Biochemist: Which surface of phosphoserine phosphatase 1 from Rhodobacterales does this 63-residue minibinder cover?

The target sequence is MNPIPDVYLLRHGETVWNKAGRIQGQMNSDLTDLGREQAKAQAGILKRLDIGLDDIGLYCSPLTRTRETAALALEGRDCTIDDRLIEIGCGEWEGLTPAERVARDPDIVSRCKTDLDLYFKAPGNEGLTALQARTAAFLADLTGPAVIVSHKVTLIVMRGLLTGLPDDKLSELTSRQGTVIHISGGQERHYE

The starting binder is MTREERLKALEAQLKYLKVQLRLMAQRRAASGGRSSSSAREAYEEVWERYERTLEEYEEVKRQ

Structural biologist: The binder's first helix lies across the target's N-terminal loop, Met1 to Ile4, and two helical stretches, around Gln132 to Ala137 and Leu161 to Thr163. All the structures and binding effects we discuss are computed, not measured.

Biochemist: Call the best design so far the template. What do Tyr16His and Arg27Val do together?

Structural biologist: That variant scores far below the template. Binder Tyr16 hydrogen-bonds to target Gln132 and rests against Ala133, Ala136 and Leu161. Binder Arg27 hydrogen-bonds to the backbone of target Leu162 and contacts Thr163 and Gly186. Histidine has less reach, and valine's side chain cannot hydrogen-bond, but the variant has no reliable placement and either replacement could be responsible.

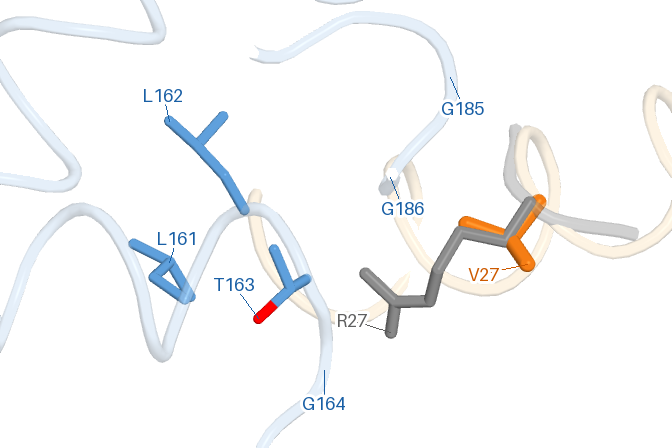
Arg27Val, overlaid on the template's pose near target Leu162, Thr163 and Gly186, with the old side chain gray, the new one orange and target residues blue. Only one of the repeated predictions is pictured each time, with dashes for its possible hydrogen bonds; the text goes by what most predictions agree on, which may be fewer bonds.

Biochemist: What about Val19Phe?

Structural biologist: The predicted effect is strongly negative. Binder Val19 sits against target Ala136, and with phenylalanine the binder's position becomes uncertain. I infer that the helices approach too closely here to admit an aromatic ring.

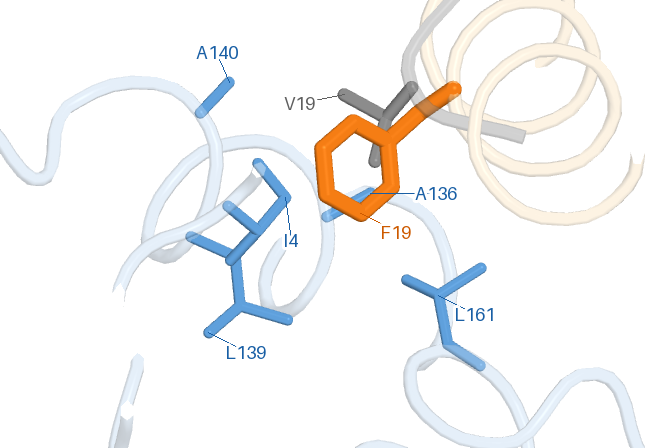
Val19Phe among target Ile4, Ala136, Ala140 and Leu161.

Biochemist: And Tyr16Ile?

Structural biologist: It comes out behind in the prediction. Isoleucine is hydrophobic, but has neither tyrosine's broad ring nor its hydroxyl for bonding to target Gln132. Either loss may matter, though there is no dependable model of the new contacts.

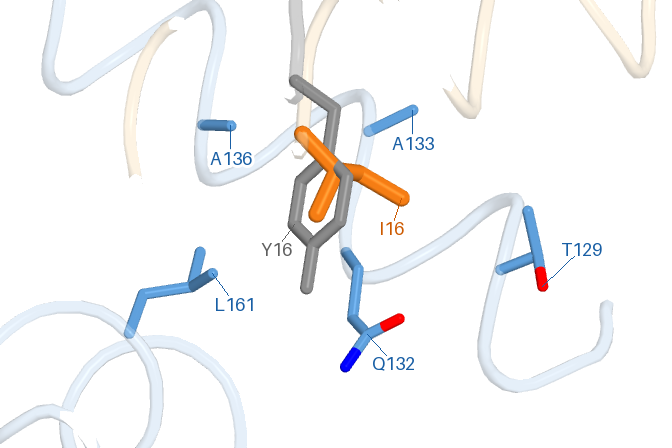
Tyr16Ile beside target Gln132, Ala133, Ala136 and Leu161.

Biochemist: How does Leu23Trp fare?

Structural biologist: It scores far below the template. Binder Leu23 nestles among target Ile4, Leu161 and Leu162. Tryptophan is probably too bulky for this hydrophobic patch, and the variant finds no convincing arrangement on the target.

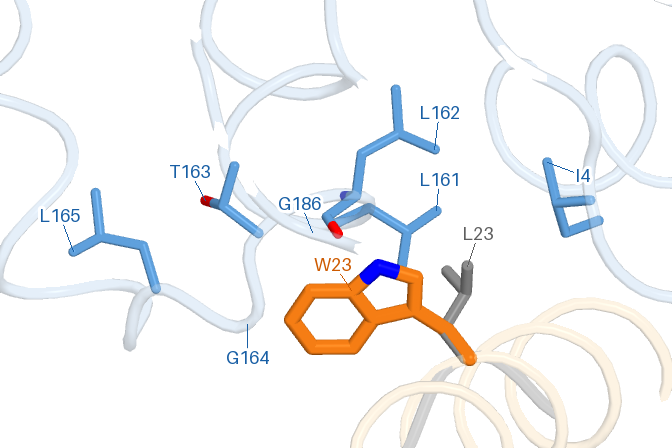
Leu23Trp, overlaid on the template's pose near target Ile4, Leu161 and Leu162.

Biochemist: What happens with Arg22Ala plus Leu23Ala?

Structural biologist: The pair comes out far behind in the prediction. Binder Arg22 lies along target Met1 and Ile4 and hydrogen-bonds to the Asn2 backbone, while binder Leu23 covers the adjoining hydrophobic patch. Trimming both to methyl groups may remove too much surface at once, but the complex is uncertain and I cannot separate their effects.

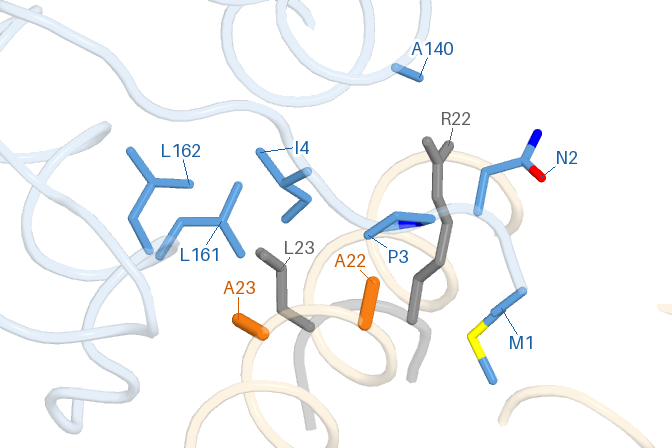
Arg22Ala and Leu23Ala with target Met1, Asn2, Ile4, Leu161 and Leu162.

Biochemist: And Tyr16His combined with Arg22Tyr?

Structural biologist: The predicted effect is large and negative. The side chains that bond to target Gln132 and Asn2 both change, and no trustworthy placement emerges. Both variants containing Tyr16His fare poorly, which makes it a suspect, but neither isolates it.

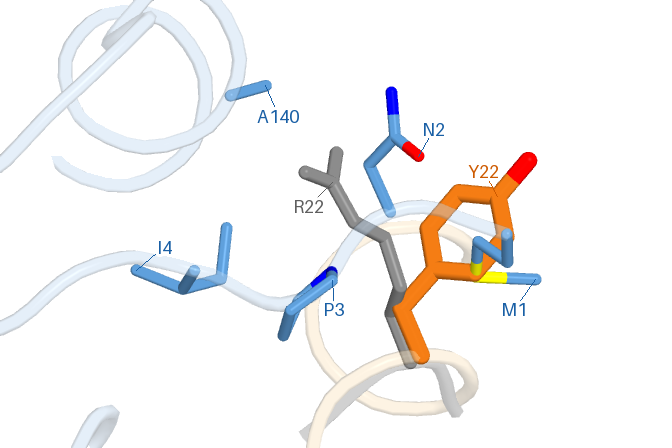
Arg22Tyr, overlaid on the template's pose beside target Met1 through Ile4.

Biochemist: What does Gln26Glu do?

Structural biologist: It scores far below the template. Binder Gln26 touches target Pro3 and Ile4 and hydrogen-bonds to the Ile4 backbone. Glutamate has nearly the same shape, but carries a negative charge and lacks the amide's hydrogen-bond donor. That difference plausibly matters against a backbone, although the new geometry is unresolved.

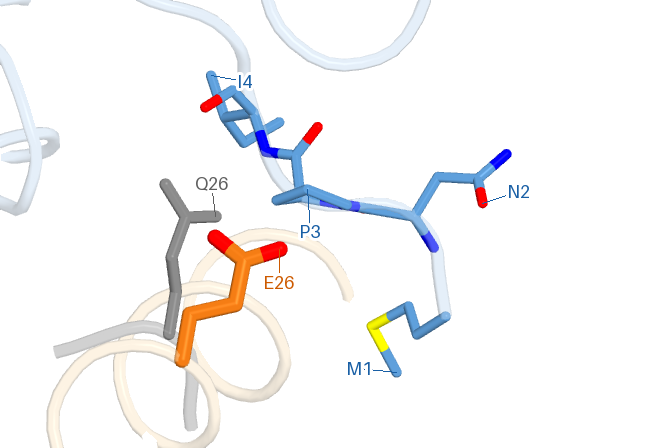
Gln26Glu, overlaid on the template's pose near target Pro3 and Ile4.

Biochemist: How about Arg27Leu?

Structural biologist: In the prediction it falls far behind. Leucine's side chain cannot reproduce arginine's hydrogen bond to the target Leu162 backbone, and the binder has no well-defined position. A long donor probably suits this spot because carbonyl oxygens are often exposed near the end of a helix.

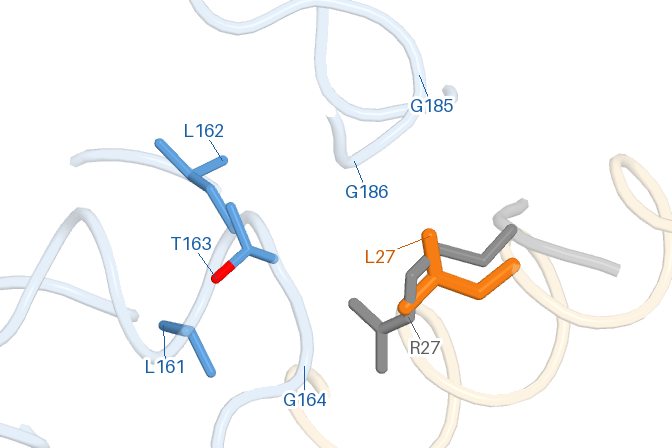
Arg27Leu near target Leu162, Thr163 and Gly186.

Biochemist: What about Gln20Lys?

Structural biologist: This variant scores above the template. Binder Gln20 only grazes target Leu161, whereas lysine settles against it. Its longer run of methylene groups may offer leucine a better nonpolar surface while leaving the charged tip in water. Lys20 becomes part of the template.

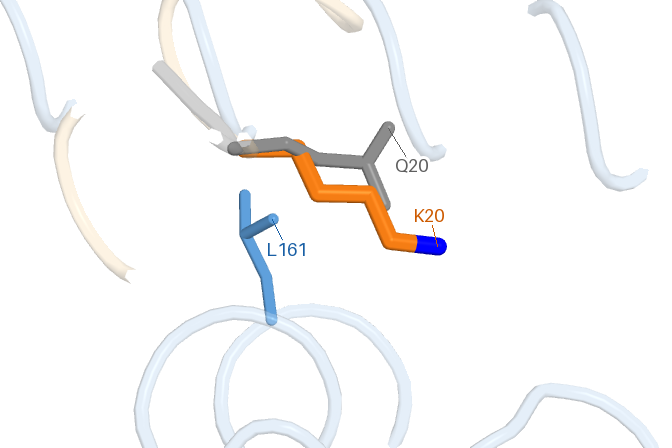
Gln20Lys beside target Leu161.

Biochemist: And Arg22Thr on that template?

Structural biologist: The predicted effect is positive. Threonine keeps the contact with target Met1 but gives up Ile4 and the hydrogen bond to Asn2, while binder Val19 gains contact with Met1. So that hydrogen bond is dispensable in the model, and a shorter side chain may let Met1 lie closer to the binder helix. The template now carries Lys20 and Thr22.

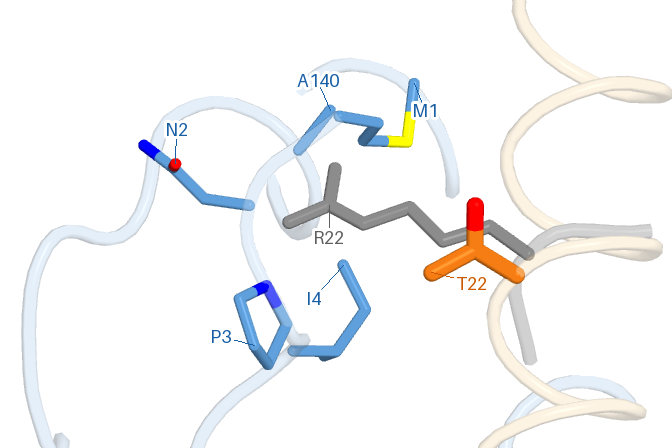
Arg22Thr with target Met1, Asn2 and Ile4.

Biochemist: What does Leu23Ala do as a single replacement?

Structural biologist: It scores about level with the template, which keeps Leu23. Alanine retains target Leu162 but loses Ile4 and Leu161. Its neighbours may compensate, as binder Thr22 picks up Ile4 and binder Val19 picks up Leu161. Binder Arg27 also leaves target Thr163 and trades backbone hydrogen bonds with Leu161 and Leu162 for bonding to Gly186. The earlier double-alanine result therefore may depend on Ala22 or on the different template.

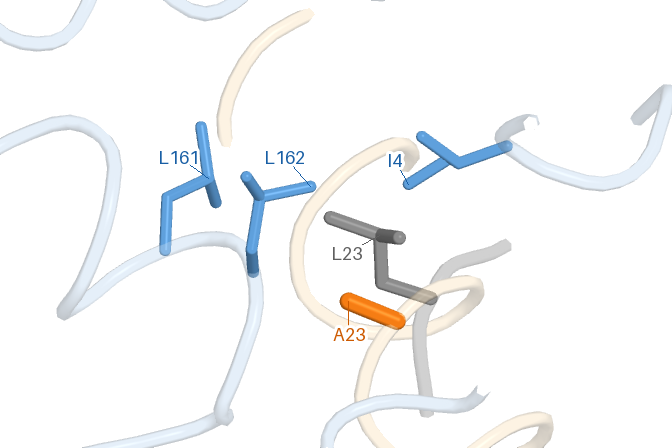
Leu23Ala facing target Ile4, Leu161 and Leu162.

Biochemist: How does Gln26Ile compare?

Structural biologist: It comes out far behind in the prediction. Isoleucine's side chain cannot hydrogen-bond to the target Ile4 backbone, and the modelled complex is unreliable. Taken with glutamate, this suggests that the position needs glutamine's amide more than mere bulk.

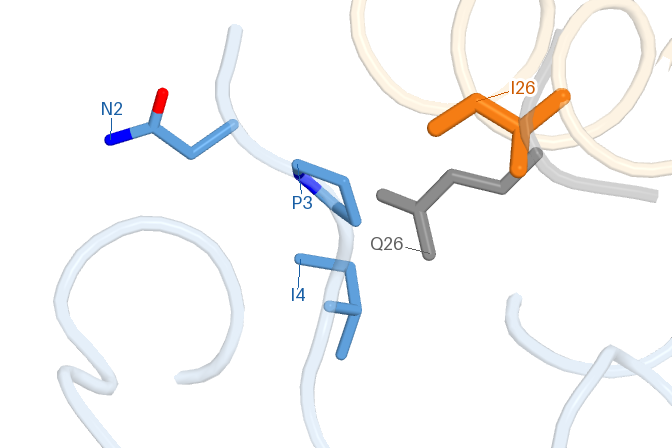
Gln26Ile beside target Asn2, Pro3 and Ile4.

Biochemist: And Lys20Glu?

Structural biologist: The predicted effect is strongly negative. Where lysine rests against target Leu161, glutamate only brushes it. The original glutamine also makes little contact, so negative charge may add a penalty, but the contacts show no charged partner to explain the size of the drop.

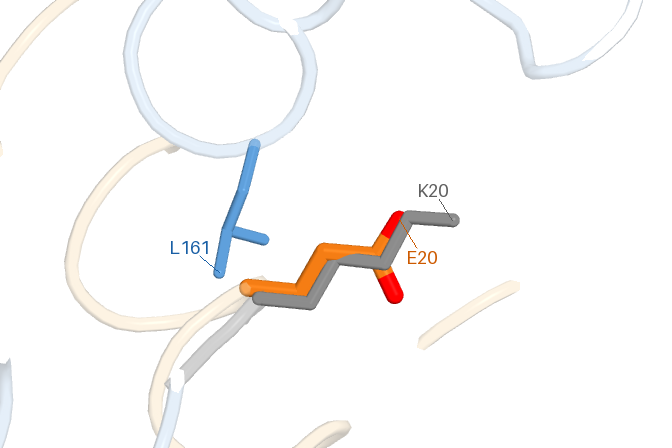
Lys20Glu beside target Leu161.

Biochemist: What happens with Val19Leu?

Structural biologist: It scores far below the template. Binder Val19 now contacts target Met1 and Ala136, and with leucine the binder cannot be placed with any certainty. As with phenylalanine, the likely trouble is a larger side chain in a tight space.

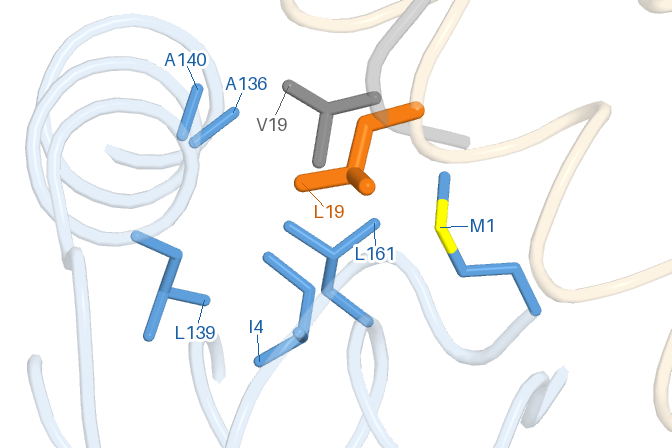
Val19Leu among target Met1, Ile4, Ala136 and Leu161.

Biochemist: What about Ala12Gly together with Lys18Ala?

Structural biologist: The pair comes out ahead in the prediction, and both join the template. Binder position 12 skims target Ala133 before and after, while Ala18 loses most of lysine's contact with target Met1. Elsewhere, binder Gln13 gains target Thr129 and binder Val19 gains Leu161, while binder Arg27 loses Thr163 and its bond to the Leu161 backbone. Smaller side chains may let the helix settle differently, but neither replacement can be credited alone.

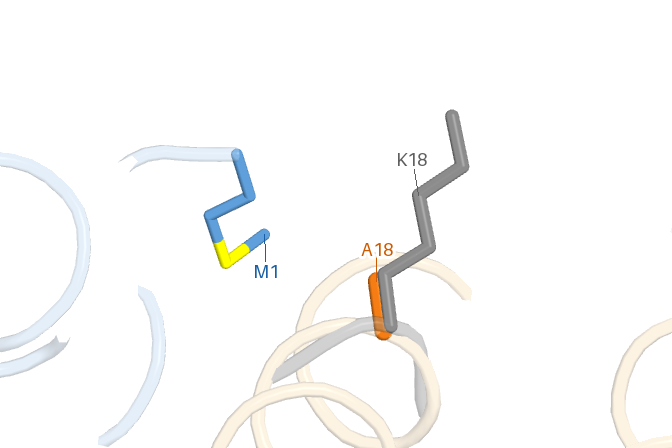
Lys18Ala beside target Met1.

Biochemist: Which design is best overall?

Structural biologist: The one carrying Ala12Gly, Lys18Ala, Gln20Lys and Arg22Thr. It scores far above the starting binder, and its interface is predicted with confidence.

Its sequence is MTREERLKALEGQLKYLAVKLTLMAQRRAASGGRSSSSAREAYEEVWERYERTLEEYEEVKRQ

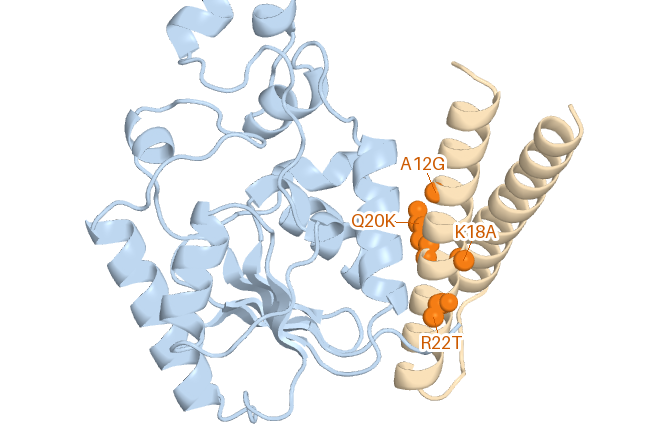
The whole final complex, with the target pale blue, the binder pale orange and side chains that differ from the start as orange spheres.

Biochemist: So what does this target want from a binder?

Structural biologist: The predictions favor a helix with a compact hydrophobic centre flanked by hydrogen-bonding side chains. In the centre, binder Val19 meets target Met1, Ala136 and Leu161, and binder Leu23 covers Ile4, Leu161 and Leu162, though alanine is tolerated there alongside Lys20 and Thr22. On the flanks, they favor tyrosine at 16 for target Gln132, glutamine at 26 for the Ile4 backbone and arginine at 27 for the Leu162 backbone.

Along the edges, they prefer lysine at 20 against target Leu161, threonine over arginine at 22 beside Met1, and glycine at 12 with alanine at 18 as a pair. They disfavor enlarging position 19, tryptophan at 23, glutamate at 20 or 26, and aliphatic replacements for the hydrogen-bonding side chains at 16, 26 and 27.